A binder for this site on a bacterial NADAR domain-containing protein faces mixed chemistry: exposed aromatic rings, clusters of lysine and arginine, and a polar recess containing acidic groups. Covering the rings can pay, but every polar group stripped of water needs a new partner.

The target sequence is: MTQKQKPRFEKKTEEQIWKENRERISEIALQHPECNGIPIFHFDGQYAFLSNFEPSPILVDGYSFENGEAAFQGFKDMTRIDDFATLRPSKAKQLGRQVTLRSDWESIKSDVMYKVVFAKFSQNEHLKKKLLETGDRLLVEGNWWNDKIWGIAGNKGENRLGEILMRVRKELKK

The starting 80-residue minibinder is: MDDFDNPDLDDAIDEIQIIAWAYREDGGAESLDEVAEEMRKARESYRDKLSDEEYEFAENIIYGFALALKEGRPFSPSSR

Computed backbone of the complex, before any changes:
Amino acid sequence: MTQKQKPRFEKKTEEQIWKENRERISEIALQHPECNGIPIFHFDGQYAFLSNFEPSPILVDGYSFENGEAAFQGFKDMTRIDDFATLRPSKAKQLGRQVTLRSDWESIKSDVMYKVVFAKFSQNEHLKKKLLETGDRLLVEGNWWNDKIWGIAGNKGENRLGEILMRVRKELKK
Amino acid sequence: MDDFDNPDLDDAIDEIQIIAWAYREDGGAESLDEVAEEMRKARESYRDKLSDEEYEFAENIIYGFALALKEGRPFSPSSR
């Protein structure tokens, strides 16, 4: 921080993060009458297992990965997908920025995320148990780095990862 | 509250997150000051593609990751 008077975000308190997203979380909750209890709105701390960065060996469509991030990034370019098999999340995200993005990526990326998340929790019993222990709580990926597609930030966003997680949780309760 | 919709800002944030997360994965072997400087260099490489407001927003993001790393707090990087 080079200017103490200028950035509103020189520090963010948990209260400010909650306040910034309260309305959007409430809107999402109204779309999920099956959910109850206190929402999970950050995938940090005890809830970090909900993140694609959680170590999780998975098999998706015959391809092996060590975490969900590597799997998600790998499907961006099927000609290089095997290069992701042993990558840690930071390296996978880095390589994923360098691949030749398949032309249909934007249309299929949520389906890819669903397959990855389902594989993660169906193939790793300790993670499945943790997911089911969230009961019927609303799951929202609140963030402060402006991801409005997979999560919510600045009281906006689609929460696609949270939606997928709640769908997978329901499917695995069976 | 800022309402940015700029792919170049998204790219800058992604690079910042990669640097911060790599520090976590490496067990904090490097100096936190050096990691913060790497994050600022990543933002600077996008200087011409960011508005002044977006540039300052990215500085706040860097500060947030540096603070989280200093305090040992977990965070969940974006899957963009």
């Amino acid at each position: 921080m080079t200017q103490k008077q200028k950035p509103r975000f020189e520090k963010k308190t948990e209260e400010q993060i909650w306040k910034e997203n309260r309305e959007r979380i409430s809107e999402i909750a109204l779309q999920h009458p099956e959910c109850n209890g206190i929402p999970i709105f950050h995938f940090d701390g005890q809830y970090a297992f909900l993140s694609n960065f959680e170590p999780s060996p998975i098999l998706v469509d015959g391809y092996s990965f060590e975490n969900g991030e590597a799997a998600f990034q790998g499907f961006k370019d099927m000609t290089r997908i095997d290069d992701f098999a042993t990558l840690r999340p930071s390296k996978a995200k880095q390589l994923g920025r360098q691949v030749t993005l398949r032309s249909d990526w934007e249309s299929i990326k949520s389906d890819v995320m669903y397959k990855v998340v389902f594989a993660k929790f169906s193939q790793n019993e300790h993670l499945k148990k943790k997911l089911l222990e969230t009961g019927d709580r609303l799951l929202v990926e609140g963030n402060w780095w402006n991801d409005k597609i997979w999560g919510i930030a600045g009281n906006k966003g689609e929460n696609r990862l949270g939606e997928i997680l709640m769908r997978v949780r329901k499917e695995l309760k069976k | 509250m800022d309402d940015f919709d700029n792919p170049d800002l998204d790219d800058a944030i992604d690079e910042i997150q990669i640097i911060a997360w790599a520090y976590r994965e490496d067990g904090g072997a490097e100096s936190l000051d050096e990691v913060a400087e790497e994050m600022r260099k990543a933002r600077e490489s996008y200087r011409d593609k960011l508005s002044d407001e977006e540039y300052e927003f990215a500085e706040n993001i860097i500060y947030g990751f540096a603070l989280a790393l200093k305090e040992g707090r977990p965070f969940s990087p974006s899957s963009r």

All structures and binding changes here are computational predictions, not observations. At the start, the binder's first helix sets acidic side chains against target R88, K93 and R97. Its third helix rests on target W144 and W145, and its C-terminal loop reaches toward target N52, E69 and D147. Each variant is built on, and compared with, the best design so far, called the working design.

The binder with D11→N, D26→E, N60→H and I61→F is predicted to underperform the working design by a wide margin. Originally, D11 and D26 form salt bridges with target R97 and R88, N60 lies against target F9, and I61 meets both target tryptophans. Lost charge or crowding by phenylalanine could be responsible, but the variant has no reliable modelled placement to settle this.

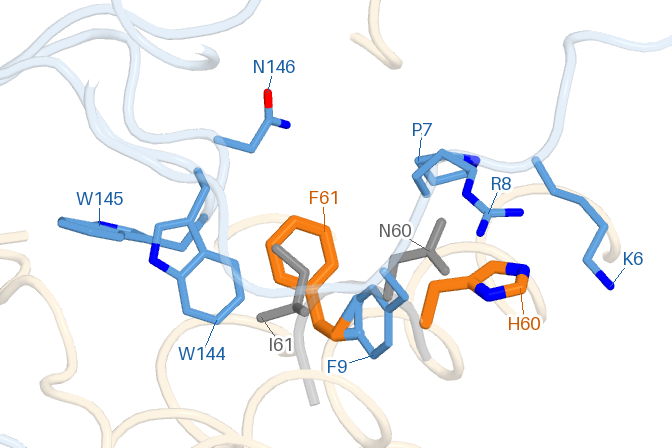
Binder I61→F and N60→H near target F9, W144 and W145, with old side chains gray, new ones orange and target residues blue. The close-ups each come from a single predicted structure, whose polar contacts are dashed; the text follows the consensus of the predictions, so the two can differ.

For E25→W, S76→L and P77→I, predicted binding is much lower. In the first helix, E25 pairs with target R88 and hydrogen-bonds to target S90. In the terminal loop, S76 bonds to target F43 and D44, while P77 leans on target F53. No dependable complex emerges, though losing two polar side chains is a plausible cost.

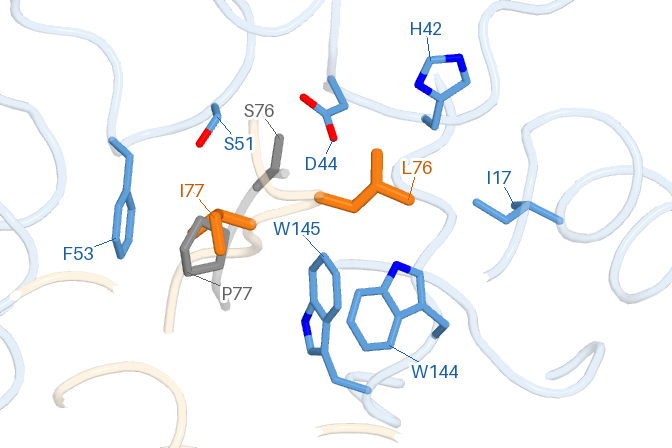
Binder S76→L and P77→I near target D44, S51 and F53.

If the binder is given R80→Q, it is expected to bind worse. The terminal arginine forms a salt bridge with target D147, and its backbone bonds to target Q73 and K76. Neutral glutamine keeps only the K76 bond. Binder D11 also loses its bridge to target R97, so the cost may extend beyond the tail.

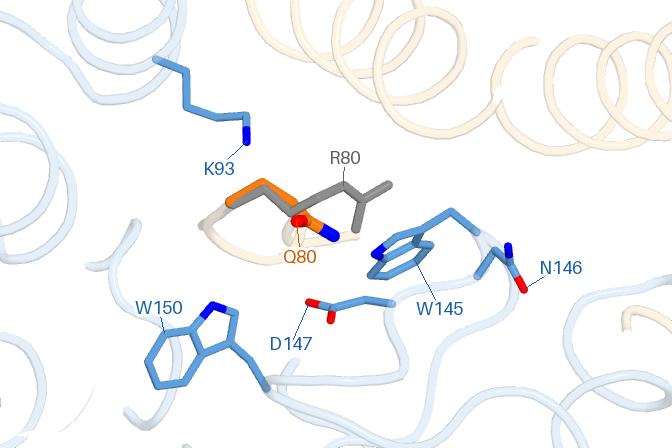
Binder R80→Q near target W145, D147 and W150.

With E15→W, A22→Y and S78→N, computed affinity decreases sharply. Tryptophan cannot reproduce the salt bridge from E15 to target R97, tyrosine adds bulk where A22 grazes target S90, and asparagine may disturb the bond from S78 to target D147. Without a trustworthy structure, these remain possibilities.

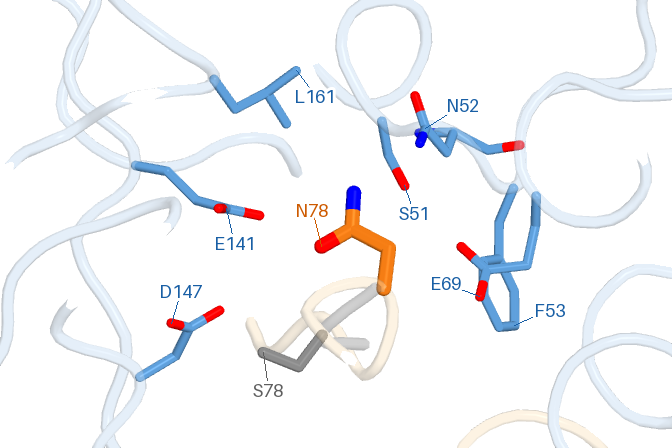
Binder S78→N near target N52, E69 and D147.

Binding-wise, the variant with D2→S, F4→L, E59→Q and F65→R is predicted to be severely impaired. The first three positions have little or no target contact, whereas F65, in the third helix, lies against target W144 and W145. A charge there is a natural suspect, but it is not tested alone and the binding mode is uncertain.

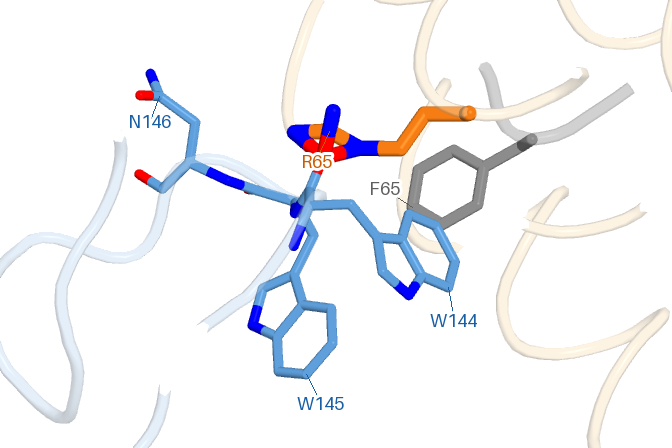
Binder F65→R near target W144, W145 and N146.

If the binder undergoes G64→M, its complex is predicted to form more readily. Glycine scarcely reaches target W144, while methionine settles against the ring. Binder R80 also gains bonds to the target backbone, although a few contacts elsewhere disappear. Replacing glycine may both extend the interface and steady the third helix. This becomes the working design.

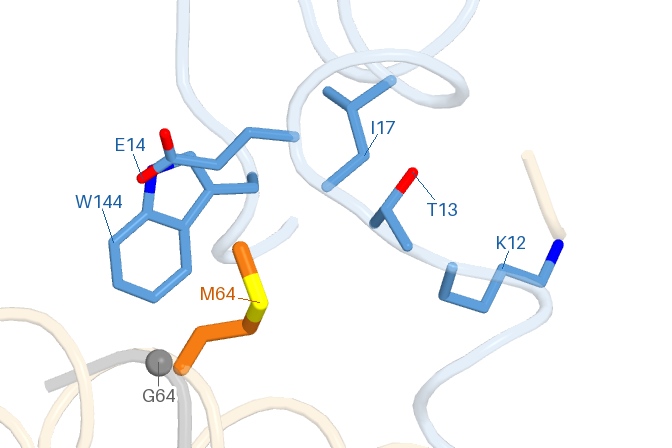
Binder G64→M near target K12, I17 and W144.

The binder with N60→F, P77→Y and S79→I underperforms the working design in the prediction. The binder shifts, bringing F60 against target I17 and I79 against target E14. Position 77 leaves target F53, and position 79 loses its hydrogen bonds to target N52 and E69. The new packing apparently fails to compensate for the displaced loop.

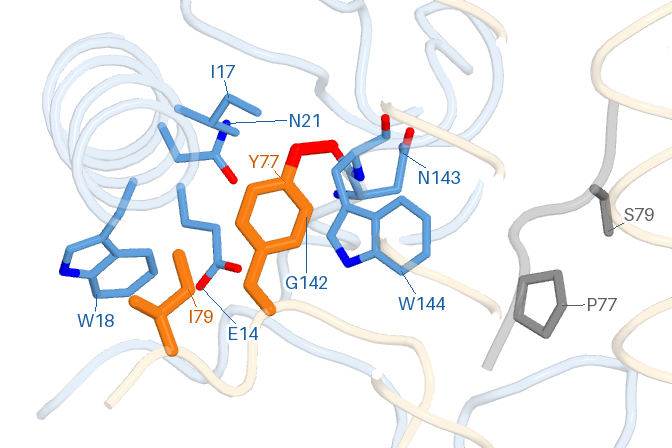
Binder P77→Y and S79→I near target E14, W18 and W144, with the old binder overlaid on the new pose.

For A68→V, predicted binding is about steady. Alanine, in the third helix, has no lasting target contact, whereas valine reaches target W144. The added contact brings no clear benefit, and the working design keeps alanine.

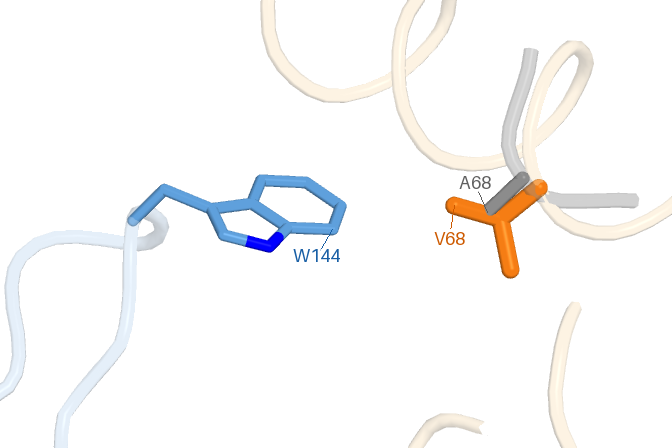
Binder A68→V beside target W144.

Given R24→K, N60→D, A68→V and P74→G, the binder is expected to bind better. Position 24 stays off the interface, D60 brushes target E10 and K11 instead of K12, and V68 makes only light contact. G74 gives up proline's packing against target D44 and G45, while neighbouring binder F75 settles onto target W145. A more flexible loop may help, as may an acid near target lysines, but neither effect is isolated. All four replacements are carried forward.

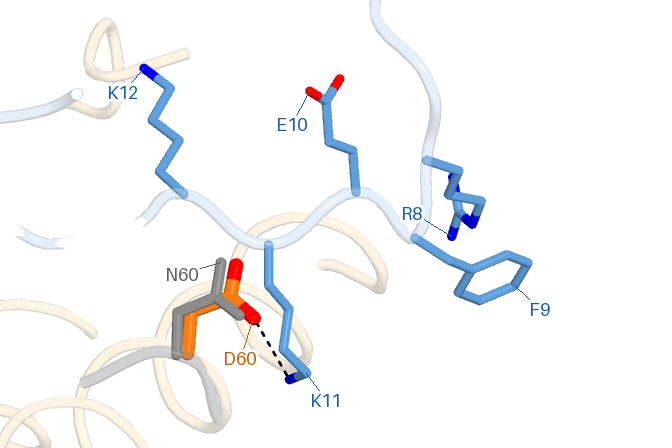
Binder N60→D near target E10, K11 and K12.

In the event of S78→R, modelled affinity stays roughly put. Arginine retains the backbone bond to target K93 but exchanges serine's hydrogen bonds to target W145 and D147 for packing alone. No salt bridge appears despite the nearby acid, and serine is retained.

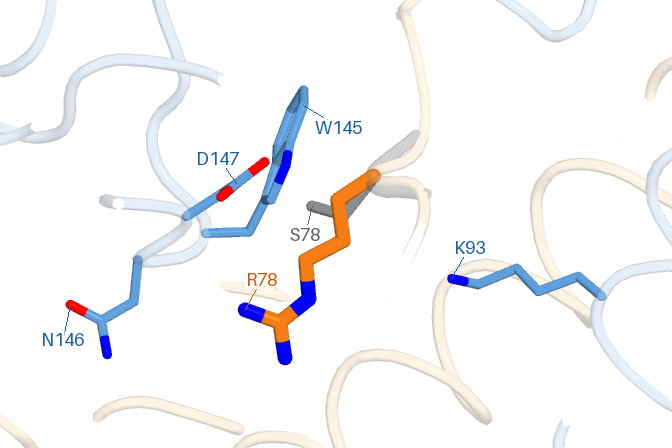
Binder S78→R near target K93, W145 and D147.

In predicted binding, the variant with E15→L, D26→G and G74→A is greatly impaired. It removes the acids that pair with target R97 and R88, whereas G74 only skims target D44. Lost charge pairing seems the likelier cause, although no reliable bound structure confirms it.

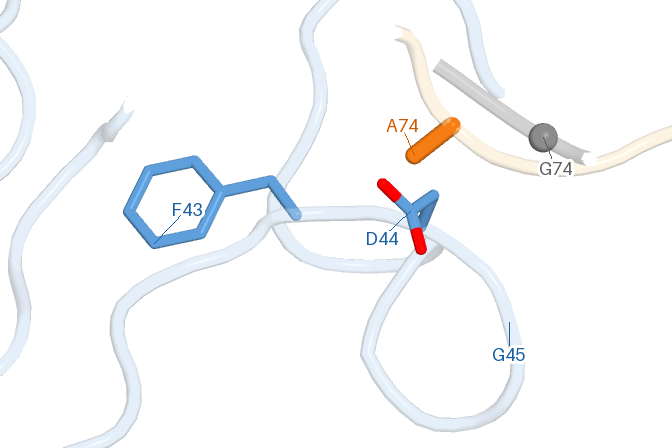
Binder G74→A near target F43, D44 and G45, with the variant overlaid on the earlier design's pose.

If the binder undergoes E34→K, I61→V and F65→M, the complex is expected to form more readily. Position 34, in the second helix, makes no stable target contact before or after. V61 keeps target W145 but releases W144, while M65 still covers both. Smaller or more pliable side chains may let the binder seat differently, consistent with new links from binder D2 to target R8 and from binder F4 to target K148. The three replacements enter the working design together.

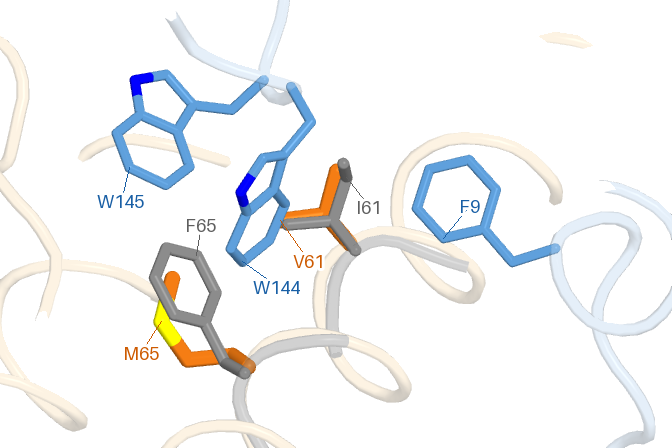
Binder F65→M and I61→V near target F9, W144 and W145.

The binder with E25→F, M65→F, R73→L and P77→N is predicted to fall far short of the working design. F25 loses glutamate's bonds to target R88 and S90, L73 loses a salt bridge to target E14, and N77 trades target F53 for N52 and E141. Because F65 still meets both tryptophans, the lost charge pairs are the more obvious suspects.

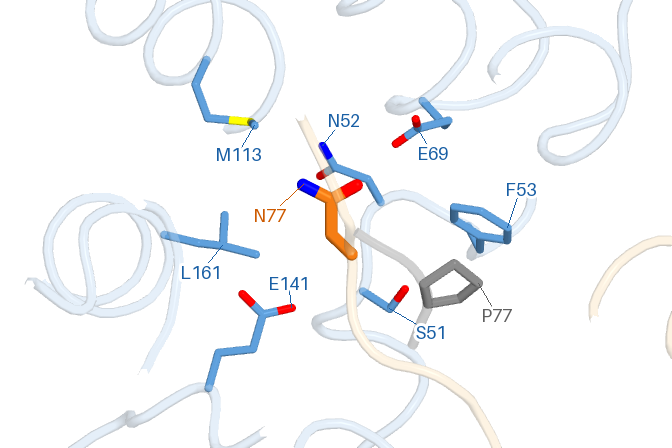
Binder P77→N near target N52, F53 and E141.

For D60→E, computed binding is essentially steady. By now, binder D60 nestles against target P7, R8 and F9, bonding to both the backbone and side chain of R8. The longer glutamate keeps only the packing and salt bridge with R8, which may be enough. Aspartate stays.

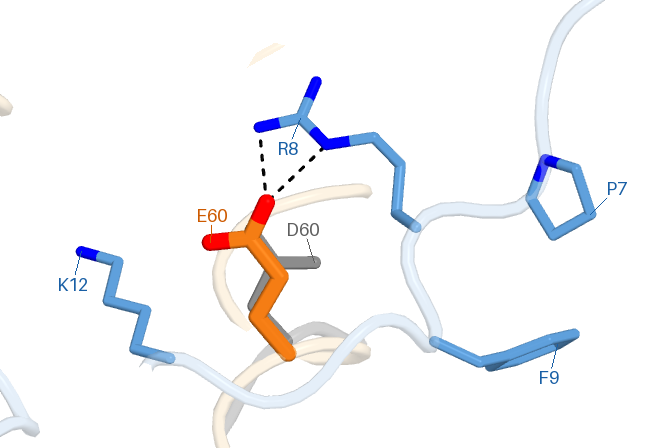
Binder D60→E near target P7, R8 and F9.

If the binder is given I13→Q, R73→Q and F75→S, it is expected to bind far worse. I13 in the first helix and F75 in the terminal loop both press against target W145, and their polar replacements lose that packing. Q73 also drops the salt bridge to target E14. Uncovering the ring and losing the charge may both contribute.

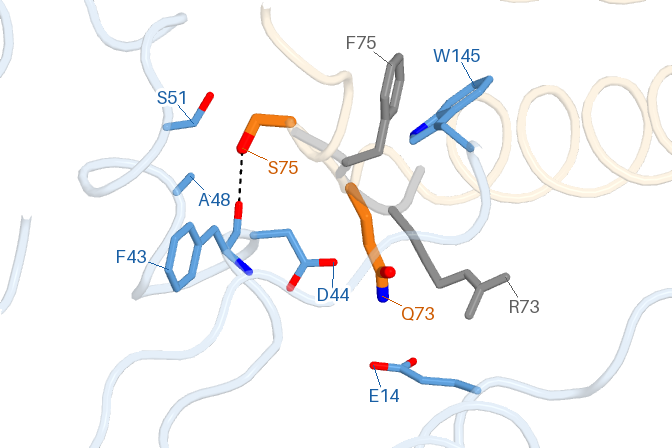
Binder F75→S and R73→Q near target E14, F43, D44 and W145.

With D33→N, V61→L and M64→D, predicted affinity stays about the same. N33 loses faint contact with the target's N-terminus, and L61 preserves packing against target W145. D64 leaves target F9 and W144 for K12, suggesting that position 64 can use different partners and need not be hydrophobic. These replacements are not kept.

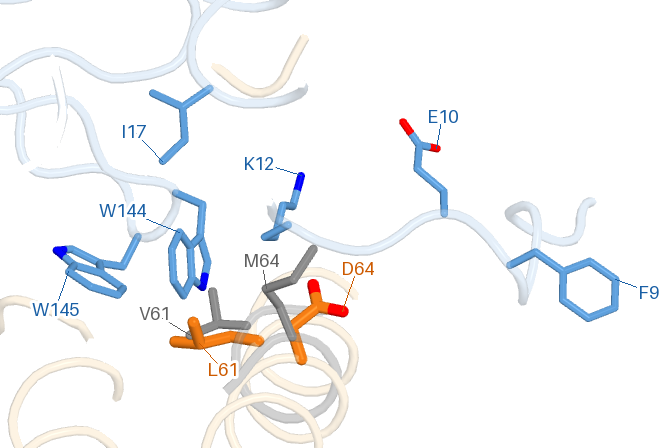
Binder M64→D and V61→L near target F9, K12, W144 and W145.

The best design overall combines R24→K, E34→K, N60→D, I61→V, G64→M, F65→M, A68→V and P74→G, and is predicted to bind far better than the start, with a confidently modelled interface.

Its sequence is: MDDFDNPDLDDAIDEIQIIAWAYKEDGGAESLDKVAEEMRKARESYRDKLSDEEYEFAEDVIYMMALVLKEGRGFSPSSR

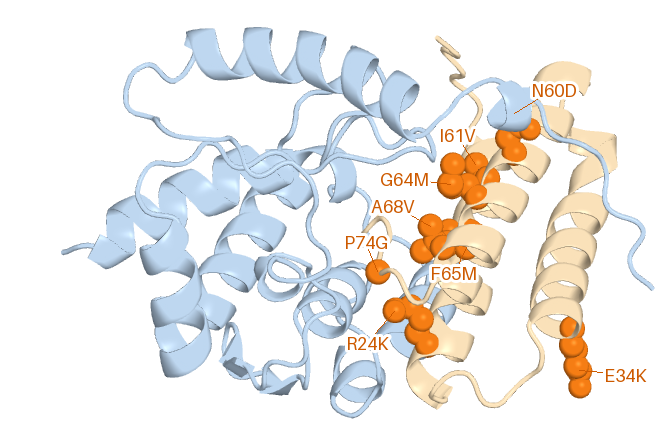
The final complex, with the target pale blue, the binder pale orange and side chains that differ from the start as orange spheres.

For this target, the predictions favor a largely nonpolar cover over W144 and W145, supplied by binder I13, F57, V61, M64, M65, V68 and F75. Methionine in place of glycine at 64 is the only gain shown by a lone replacement, although aspartate is tolerated there in combination. Aliphatic side chains suit position 61, and methionine suits 65.

Around that cover, they favor acids at binder 15, 25 and 26 facing target R97 and R88, either acid at 60 facing target R8, and arginine at 73 and 80. The binder's terminal loop fares best with P77 against target F53 and small hydrogen-bonding serines at 76 and 79, while 78 also accepts arginine. The changes to avoid are removing those charges, making the residues around target W145 polar, and putting bulky hydrophobic groups at 76, 77 or 79. Apart from R80→Q, these cautions rest on replacements made together, so they apply more firmly to patterns than to individual positions.